# Replacements in a minibinder against fungal acireductone dioxygenase

The starting design is a helical, 92-residue minibinder that rests helices 2 and 5 against fungal acireductone dioxygenase.

Target sequence: MVFYYFKNDGSGPTGENNSGIEVSVDELAKLGVIYGHMDLDEVDKVAVKRNYKNRDTVSISTETPNLDSLLSKFFEEHMHEDEEIRYVTNGEGYFDVRDNDNRWIRCRVGPKDLLILPANIWHRFTLTSTKSIKAVRLFQDEPKWVAIPRV

Starting design: GFQELLDRILALDESSSREELLEAYRELQDEFRRAARSPETFAALSDEELNNFRAAYRRMAEMLAHFLGEEAGIMAIFIGYNFTQQVEEERQ

Computed backbone of the complex, before any changes:
């Protein structure tokens, strides 16, 4: 797993876009971002300790229906009121998070990486050029499968 | 039950009310939440039942796109697709 400040290098969202300025795990922790590298059995222990009650599995690949539209949506800057917990089982992806100076930090995740984003942090997601990821999502409450308002 | 819900969704069209759509959508969301907690329960679905489910979530996505906009339909397709992939993996 590698963390660095994002710099648009013209290669597009799925390119490395690496400024050459690394970010440490300790700097991420000051933003409330937690990183771990572990086996799934260890993730189960984290889930118990942090009271993650539900989980599911998500796969994104070139076979995913409406992939380009989904990636465009995921790459829009957004935030959640709940923690965002992702454990990568296969493939790789980029999670970008805003620091306290409103700069993007790019987190490259791969197999066995656990990433926990705190509530209300601005973030976005995209794939790497390999265009494939499989992840376990964990939730503190019931999964909200809602991109659609309830009324 | 579950198959009754799928039949109601498959019967939706542009003349259906917004209230009918939202009620069916809420019930479908409840089924997805139940499946996320107990995916092995749905692993016993037959190929025919899975195909019926696929047809229903596609119809739901069409109706959501019609009434609430294209993004709503795209997200419904994505959610349904991932659910069926998870169920297929559990059946293996």

On helix 2, Tyr25, Phe32, Arg33 and Arg37 meet the target loop between Glu142 and Ile148. On helix 5, Phe78 nestles among target Val58, Ile60, Thr64, Leu70 and Phe74, while Glu71 and Glu89 pair with target lysines.

All structures here are predicted, and binding outcomes are computed from them rather than measured. Each variant is built on, and compared with, the template: the best design so far. Residues are the binder's unless marked as the target's.

## Aspartate in place of Leu22, valine in place of Leu68, lysine in place of Ile77

Q: Do these replacements sacrifice predicted binding strength?

A: Yes, predicted strength is sacrificed. Ile77 originally lies against target Pro65, and Leu68 grazes target Ile148. The variant cannot be placed reliably, so its contacts are unknown and no single replacement can be blamed.

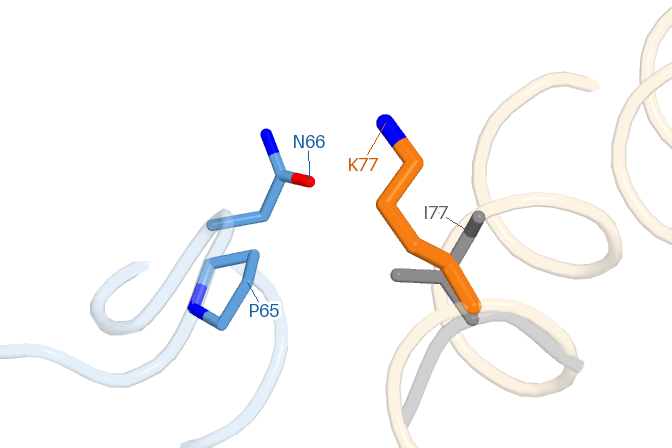
Lysine (orange, new) in place of Ile77 (gray, old), with target Pro65 and Asn66 (blue). Only one of the repeated predictions is pictured each time, with dashes for its possible hydrogen bonds; the discussion ignores those that don't recur across predictions.

## Asparagine in place of Gln86

Q: Would ordering this helix 5 variant be expected to give me a better binder?

A: Yes, a better predicted binder. Glutamine only brushes target Thr57, whereas asparagine hydrogen-bonds to its backbone. Being one carbon shorter probably positions the amide better against this strand. This becomes the template.

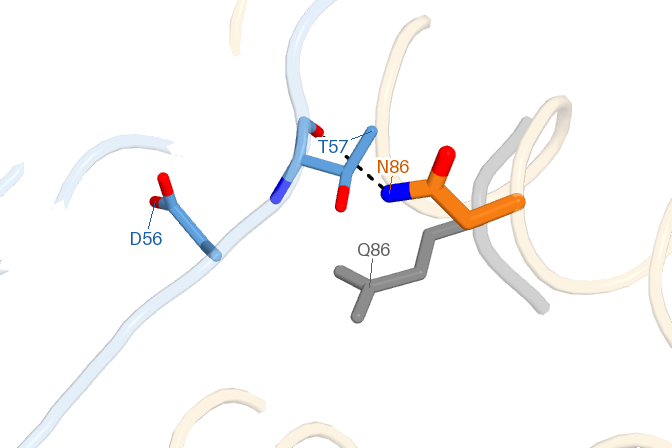
Asparagine in place of Gln86, with target Asp56 and Thr57.

## Phenylalanine in place of Ala72, methionine in place of Phe78

Q: How does predicted affinity change with this helix 5 pair?

A: Predicted affinity falls sharply. In the template, Ala72 has no stable contact, while Phe78 sits against target Ile60, Thr64, Leu70 and Phe74. Flexible methionine may fill that largely hydrophobic pocket poorly, but two residues change and no trustworthy pose emerges.

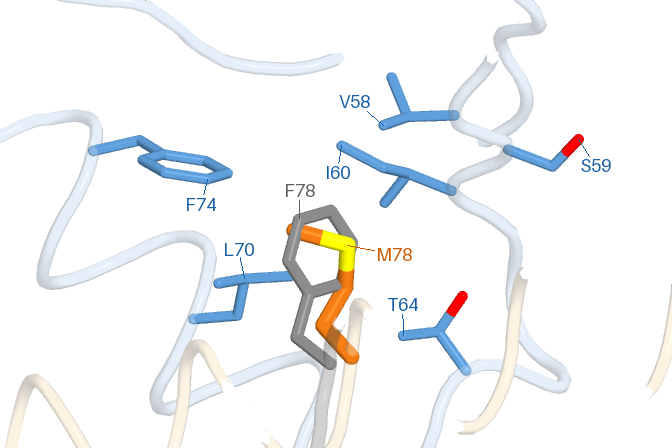
Methionine in place of Phe78, with target Ile60, Leu70 and Phe74.

## Glutamate in place of Gln29, glutamine in place of Glu31

Q: Does this helix 2 exchange sacrifice modelled binding strength?

A: No, modelled strength improves. Position 29 leans on target Trp145 before and after, and position 31 stays off the interface, so the contacts leave the gain unexplained. Both replacements join the template.

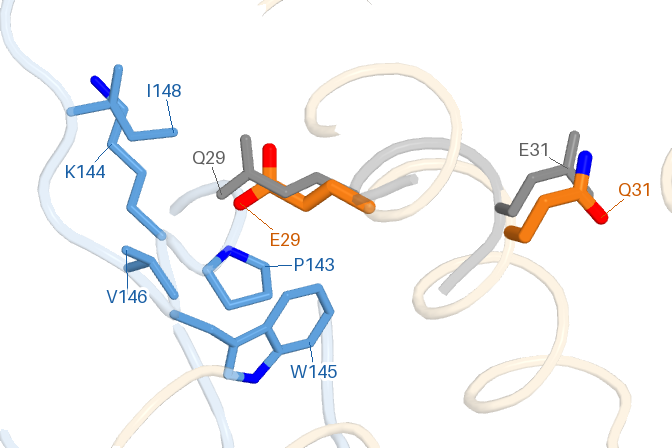
Glutamate in place of Gln29 and glutamine in place of Glu31, with target Lys144 and Trp145.

## Leucine in place of Glu29, threonine in place of Asn86

Q: Should I expect a better binder from ordering this pair?

A: No, a worse one is predicted. Leucine keeps the contact with target Trp145, but threonine loses the hydrogen bond to target Thr57. Tyr25 also loses its bond to target Val146. These losses may outweigh new contacts made by Arg37, Met75 and Ile79.

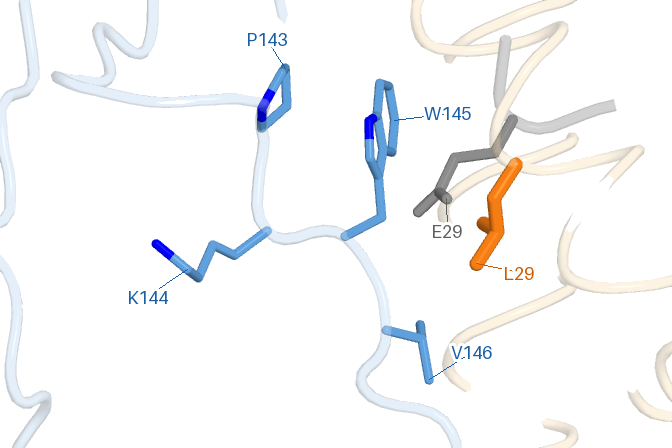
Leucine in place of Glu29, with target Lys144 and Trp145.

## Tyrosine in place of Arg18

Q: What happens to predicted affinity with this helix 2 replacement?

A: Predicted affinity holds steady. Arginine skims target Pro149, and tyrosine skims target Ile148 as well, apparently too lightly to matter. The template keeps arginine.

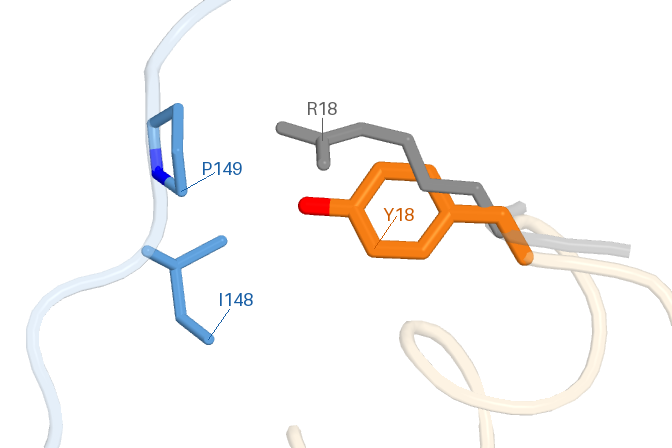
Tyrosine in place of Arg18, with target Ile148 and Pro149.

## Lysine in place of Arg33, aspartate in place of Ala72, tyrosine in place of Phe78

Q: Does this combination sacrifice computed binding strength?

A: Yes, computed strength drops greatly. Lysine keeps the salt bridge to target Glu142 but loses arginine's contacts with target Pro143 and Trp145. Aspartate gives up a faint contact with target Val146. Tyrosine loses target Val58 and Thr64, perhaps because its hydroxyl suits the pocket poorly. Any of these could contribute.

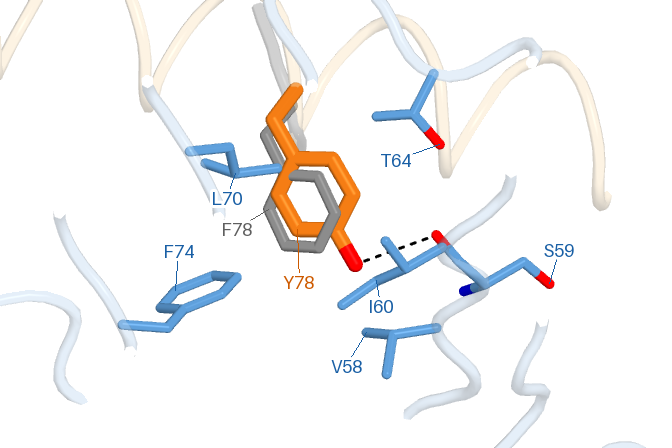
Tyrosine in place of Phe78, with target Val58, Thr64 and Phe74.

## Glutamine in place of Glu29, aspartate in place of Gln31, aspartate in place of Glu71

Q: Would ordering these replacements give me a better predicted binder?

A: No, a worse predicted binder. Asp71 preserves the salt bridge to target Lys73, and position 31 still has no partner, but Gln29 hardly reaches target Trp145. Tyr25 and Arg33 lose their hydrogen bonds to the target backbone, suggesting a looser fit along the loop.

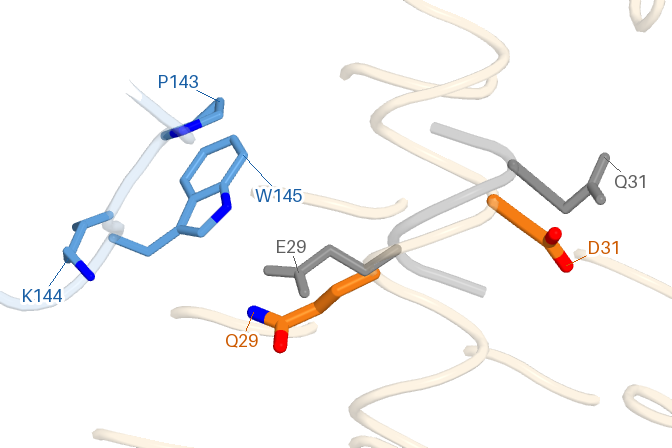
Glutamine in place of Glu29 and aspartate in place of Gln31, with target Pro143 to Trp145.

## Leucine in place of Tyr25, tyrosine in place of both Leu64 and Phe78

Q: How does predicted affinity respond to these replacements?

A: Predicted affinity falls steeply. Lacking tyrosine's reach and hydroxyl, Leu25 loses the hydrogen bond to target Val146 and only grazes target Ile148. Tyr78 again loses target Val58. Tyr64, on helix 4, adds contact with target Ile148, but this and gains elsewhere evidently do not compensate.

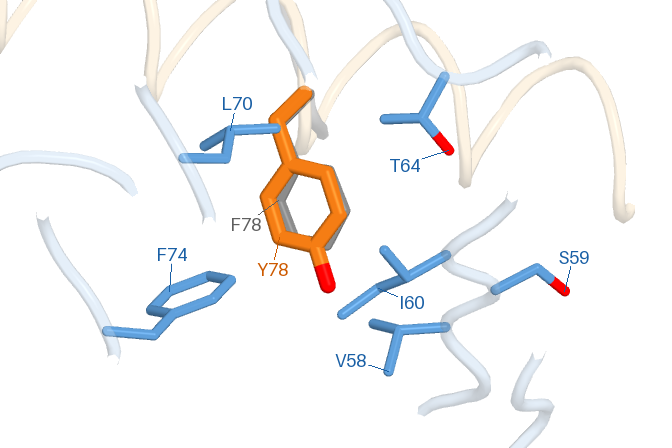
Tyrosine in place of Phe78, with target Val58, Ile60 and Leu70.

## Glutamate in place of Ala36

Q: Does this helix 2 replacement sacrifice predicted strength?

A: No, predicted strength is preserved. Both residues rest against target Asp56. Neither the like charges nor the loss of Arg33's hydrogen bond to target Pro143 brings an evident net cost. The template is unchanged.

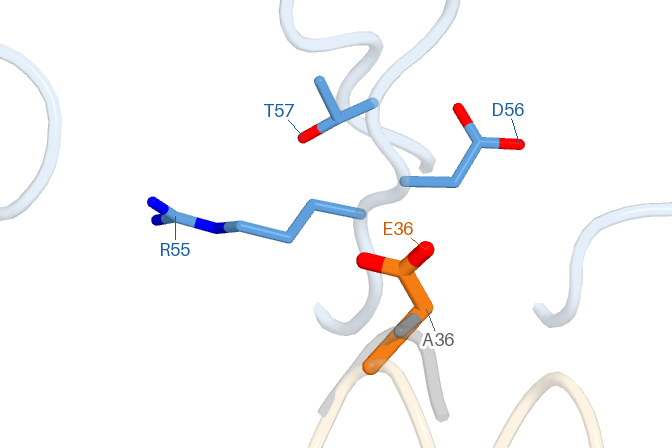
Glutamate in place of Ala36, with target Arg55 and Asp56.

## Arginine in place of Glu14, glycine in place of both Ala36 and Ala44

Q: Would ordering this variant be expected to give me a better binder?

A: Yes, a better binder is predicted. Loop positions 14 and 44 have no lasting target contact before or after. Gly36 trades alanine's packing for glancing contact with target Arg55 and Asp56, which does not explain the gain. All three enter the template.

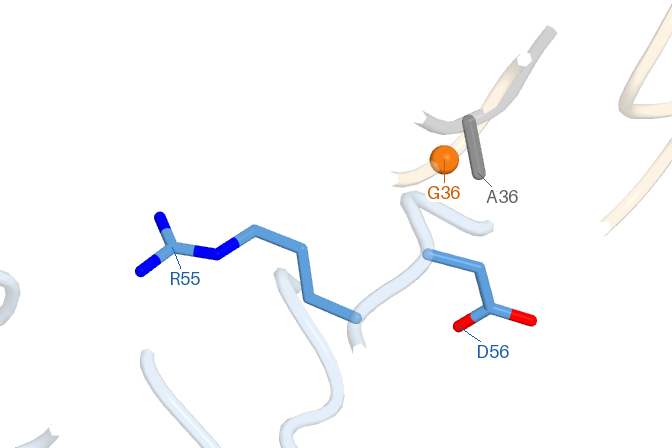
Glycine in place of Ala36, with target Arg55 and Asp56.

## Asparagine in place of Arg33, alanine in place of Ser38

Q: What change in predicted affinity follows from this pair?

A: Predicted affinity falls. Arginine lies along target Glu142, Pro143 and Trp145, whereas asparagine retains only the proline contacts. Leu64, Leu68 and Phe78 also lose some packing. Loop position 38 stays clear of the target.

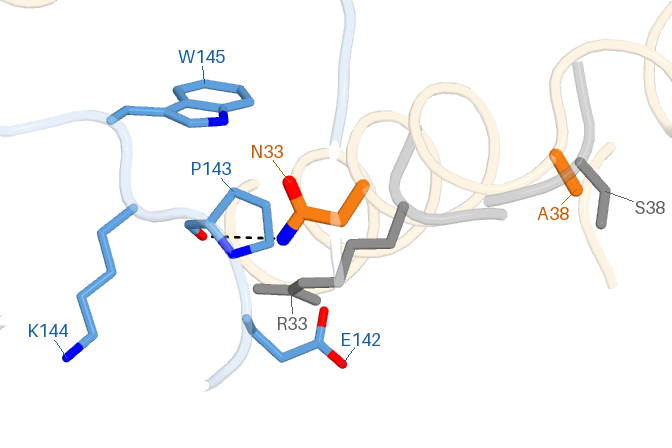
Asparagine in place of Arg33 and alanine in place of Ser38, with target Glu142 to Trp145.

## Asparagine in place of Arg33

Q: Does this replacement alone sacrifice modelled strength?

A: Yes, modelled strength is sacrificed. Asparagine hydrogen-bonds to target Glu142 and Trp145 but gives up arginine's packing against them, while Leu64 and Leu68 lose target Val146 and Ile148, respectively. The long side chain's surface seems worth more here than extra polar bonds.

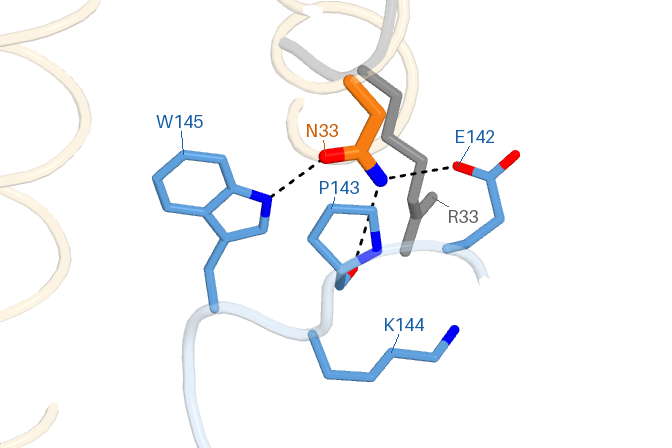
Asparagine in place of Arg33, with target Glu142, Pro143 and Trp145.

## Aspartate in place of Thr41

Q: Should I expect a better binder from ordering this helix 3 variant?

A: No, a much worse one is predicted. Neither residue steadily touches the target, yet Arg18 and Arg33 lose hydrogen bonds to its backbone, and Phe32 leaves target Trp145. The new charge may disturb how helix 2 sits, though the contacts do not show how.

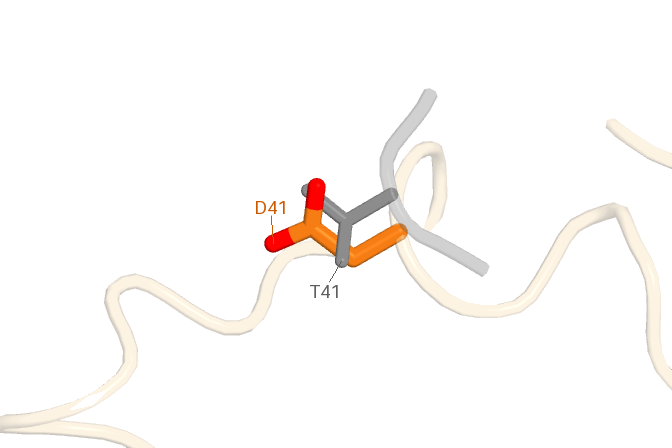
Aspartate in place of Thr41, with no target residue near enough to draw.

## Alanine in place of Glu90

Q: How does predicted affinity change with this replacement late in helix 5?

A: Predicted affinity holds steady. Neither side chain engages the target, so this charge appears dispensable. The template keeps glutamate.

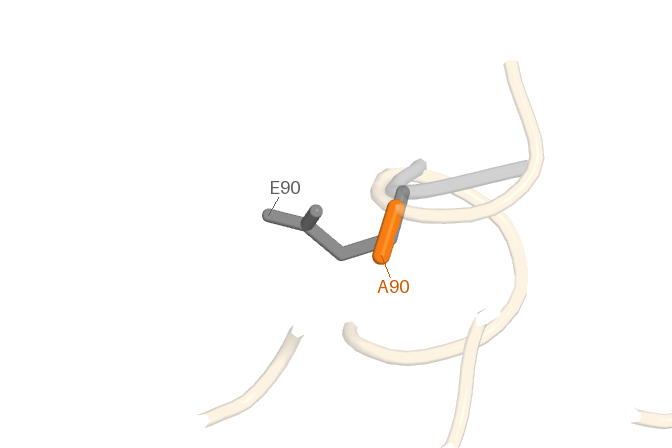
Alanine in place of Glu90, with no target residue nearby.

## Tyrosine in place of His66

Q: Does this helix 4 replacement sacrifice computed strength?

A: No, computed strength is preserved. One ring replaces another, and neither finds a stable partner on the target. Histidine stays in the template.

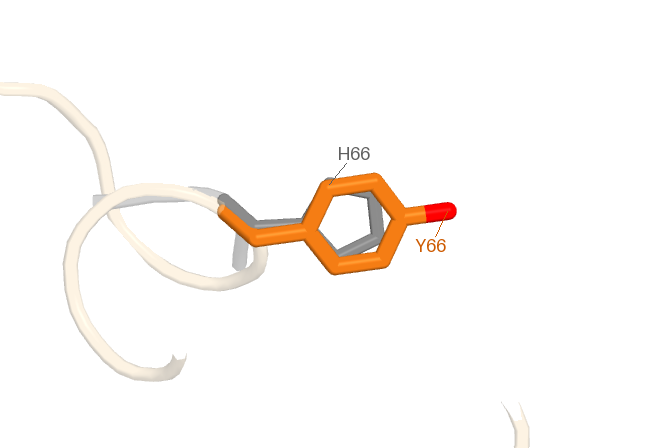
Tyrosine in place of His66, with no target residue in range.

## Aspartate in place of Glu4, asparagine in place of Arg33, alanine in place of Gly73

Q: Would ordering this combination give me a better predicted binder?

A: No, a worse predicted binder. Positions 4 and 73 remain off the interface. Asn33 again forfeits packing against target Glu142 and Trp145, and Leu64 loses target Val146, consistent with asparagine's effect alone.

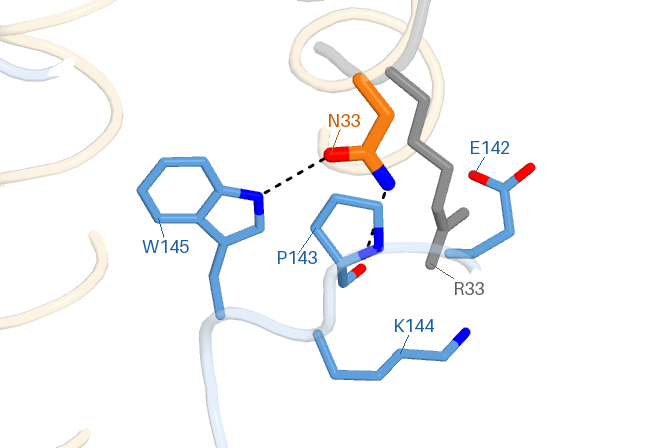
Asparagine in place of Arg33, with target Glu142 to Trp145.

## The resulting design and what the target wants

The best design, predicted to bind far better than the start, carries Arg14, Glu29, Gln31, Gly36, Gly44 and Asn86. Only Asn86 shows its benefit in isolation.

Final sequence: GFQELLDRILALDRSSSREELLEAYRELEDQFRRAGRSPETFAGLSDEELNNFRAAYRRMAEMLAHFLGEEAGIMAIFIGYNFTQNVEEERQ

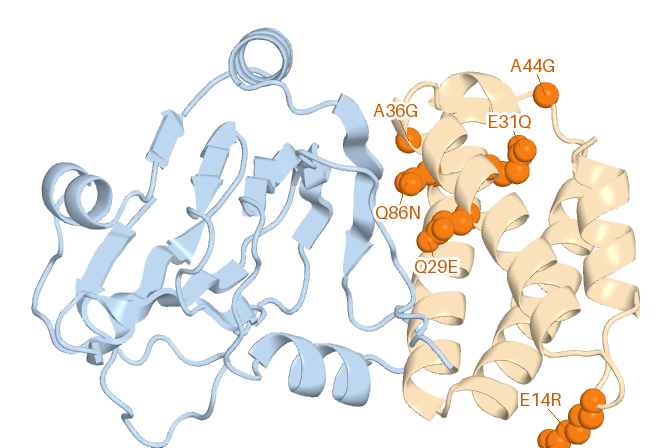
The final complex, with the target pale blue, the binder pale orange and side chains that differ from the start as orange spheres.

On helix 5, the predictions favor phenylalanine at 78 for the hydrophobic pocket and a short amide at 86 for the backbone of target Thr57. Asn82 bonds to the same strand, and acidic residues at 71 and 89 pair with target Lys73 and Lys134.

Along the target loop, they favor large side chains that both pack and hydrogen-bond to backbone: arginine at 33 and, less certainly, tyrosine at 25. Glu29, Phe32 and Ile79 meet target Trp145, while leucines 22, 64 and 68 cover the nonpolar stretch beyond it.

The predictions argue against asparagine at 33 and against aspartate at 41, even though that position lies outside the interface. Methionine and tyrosine at 78 also look best avoided, although each appears only alongside other replacements.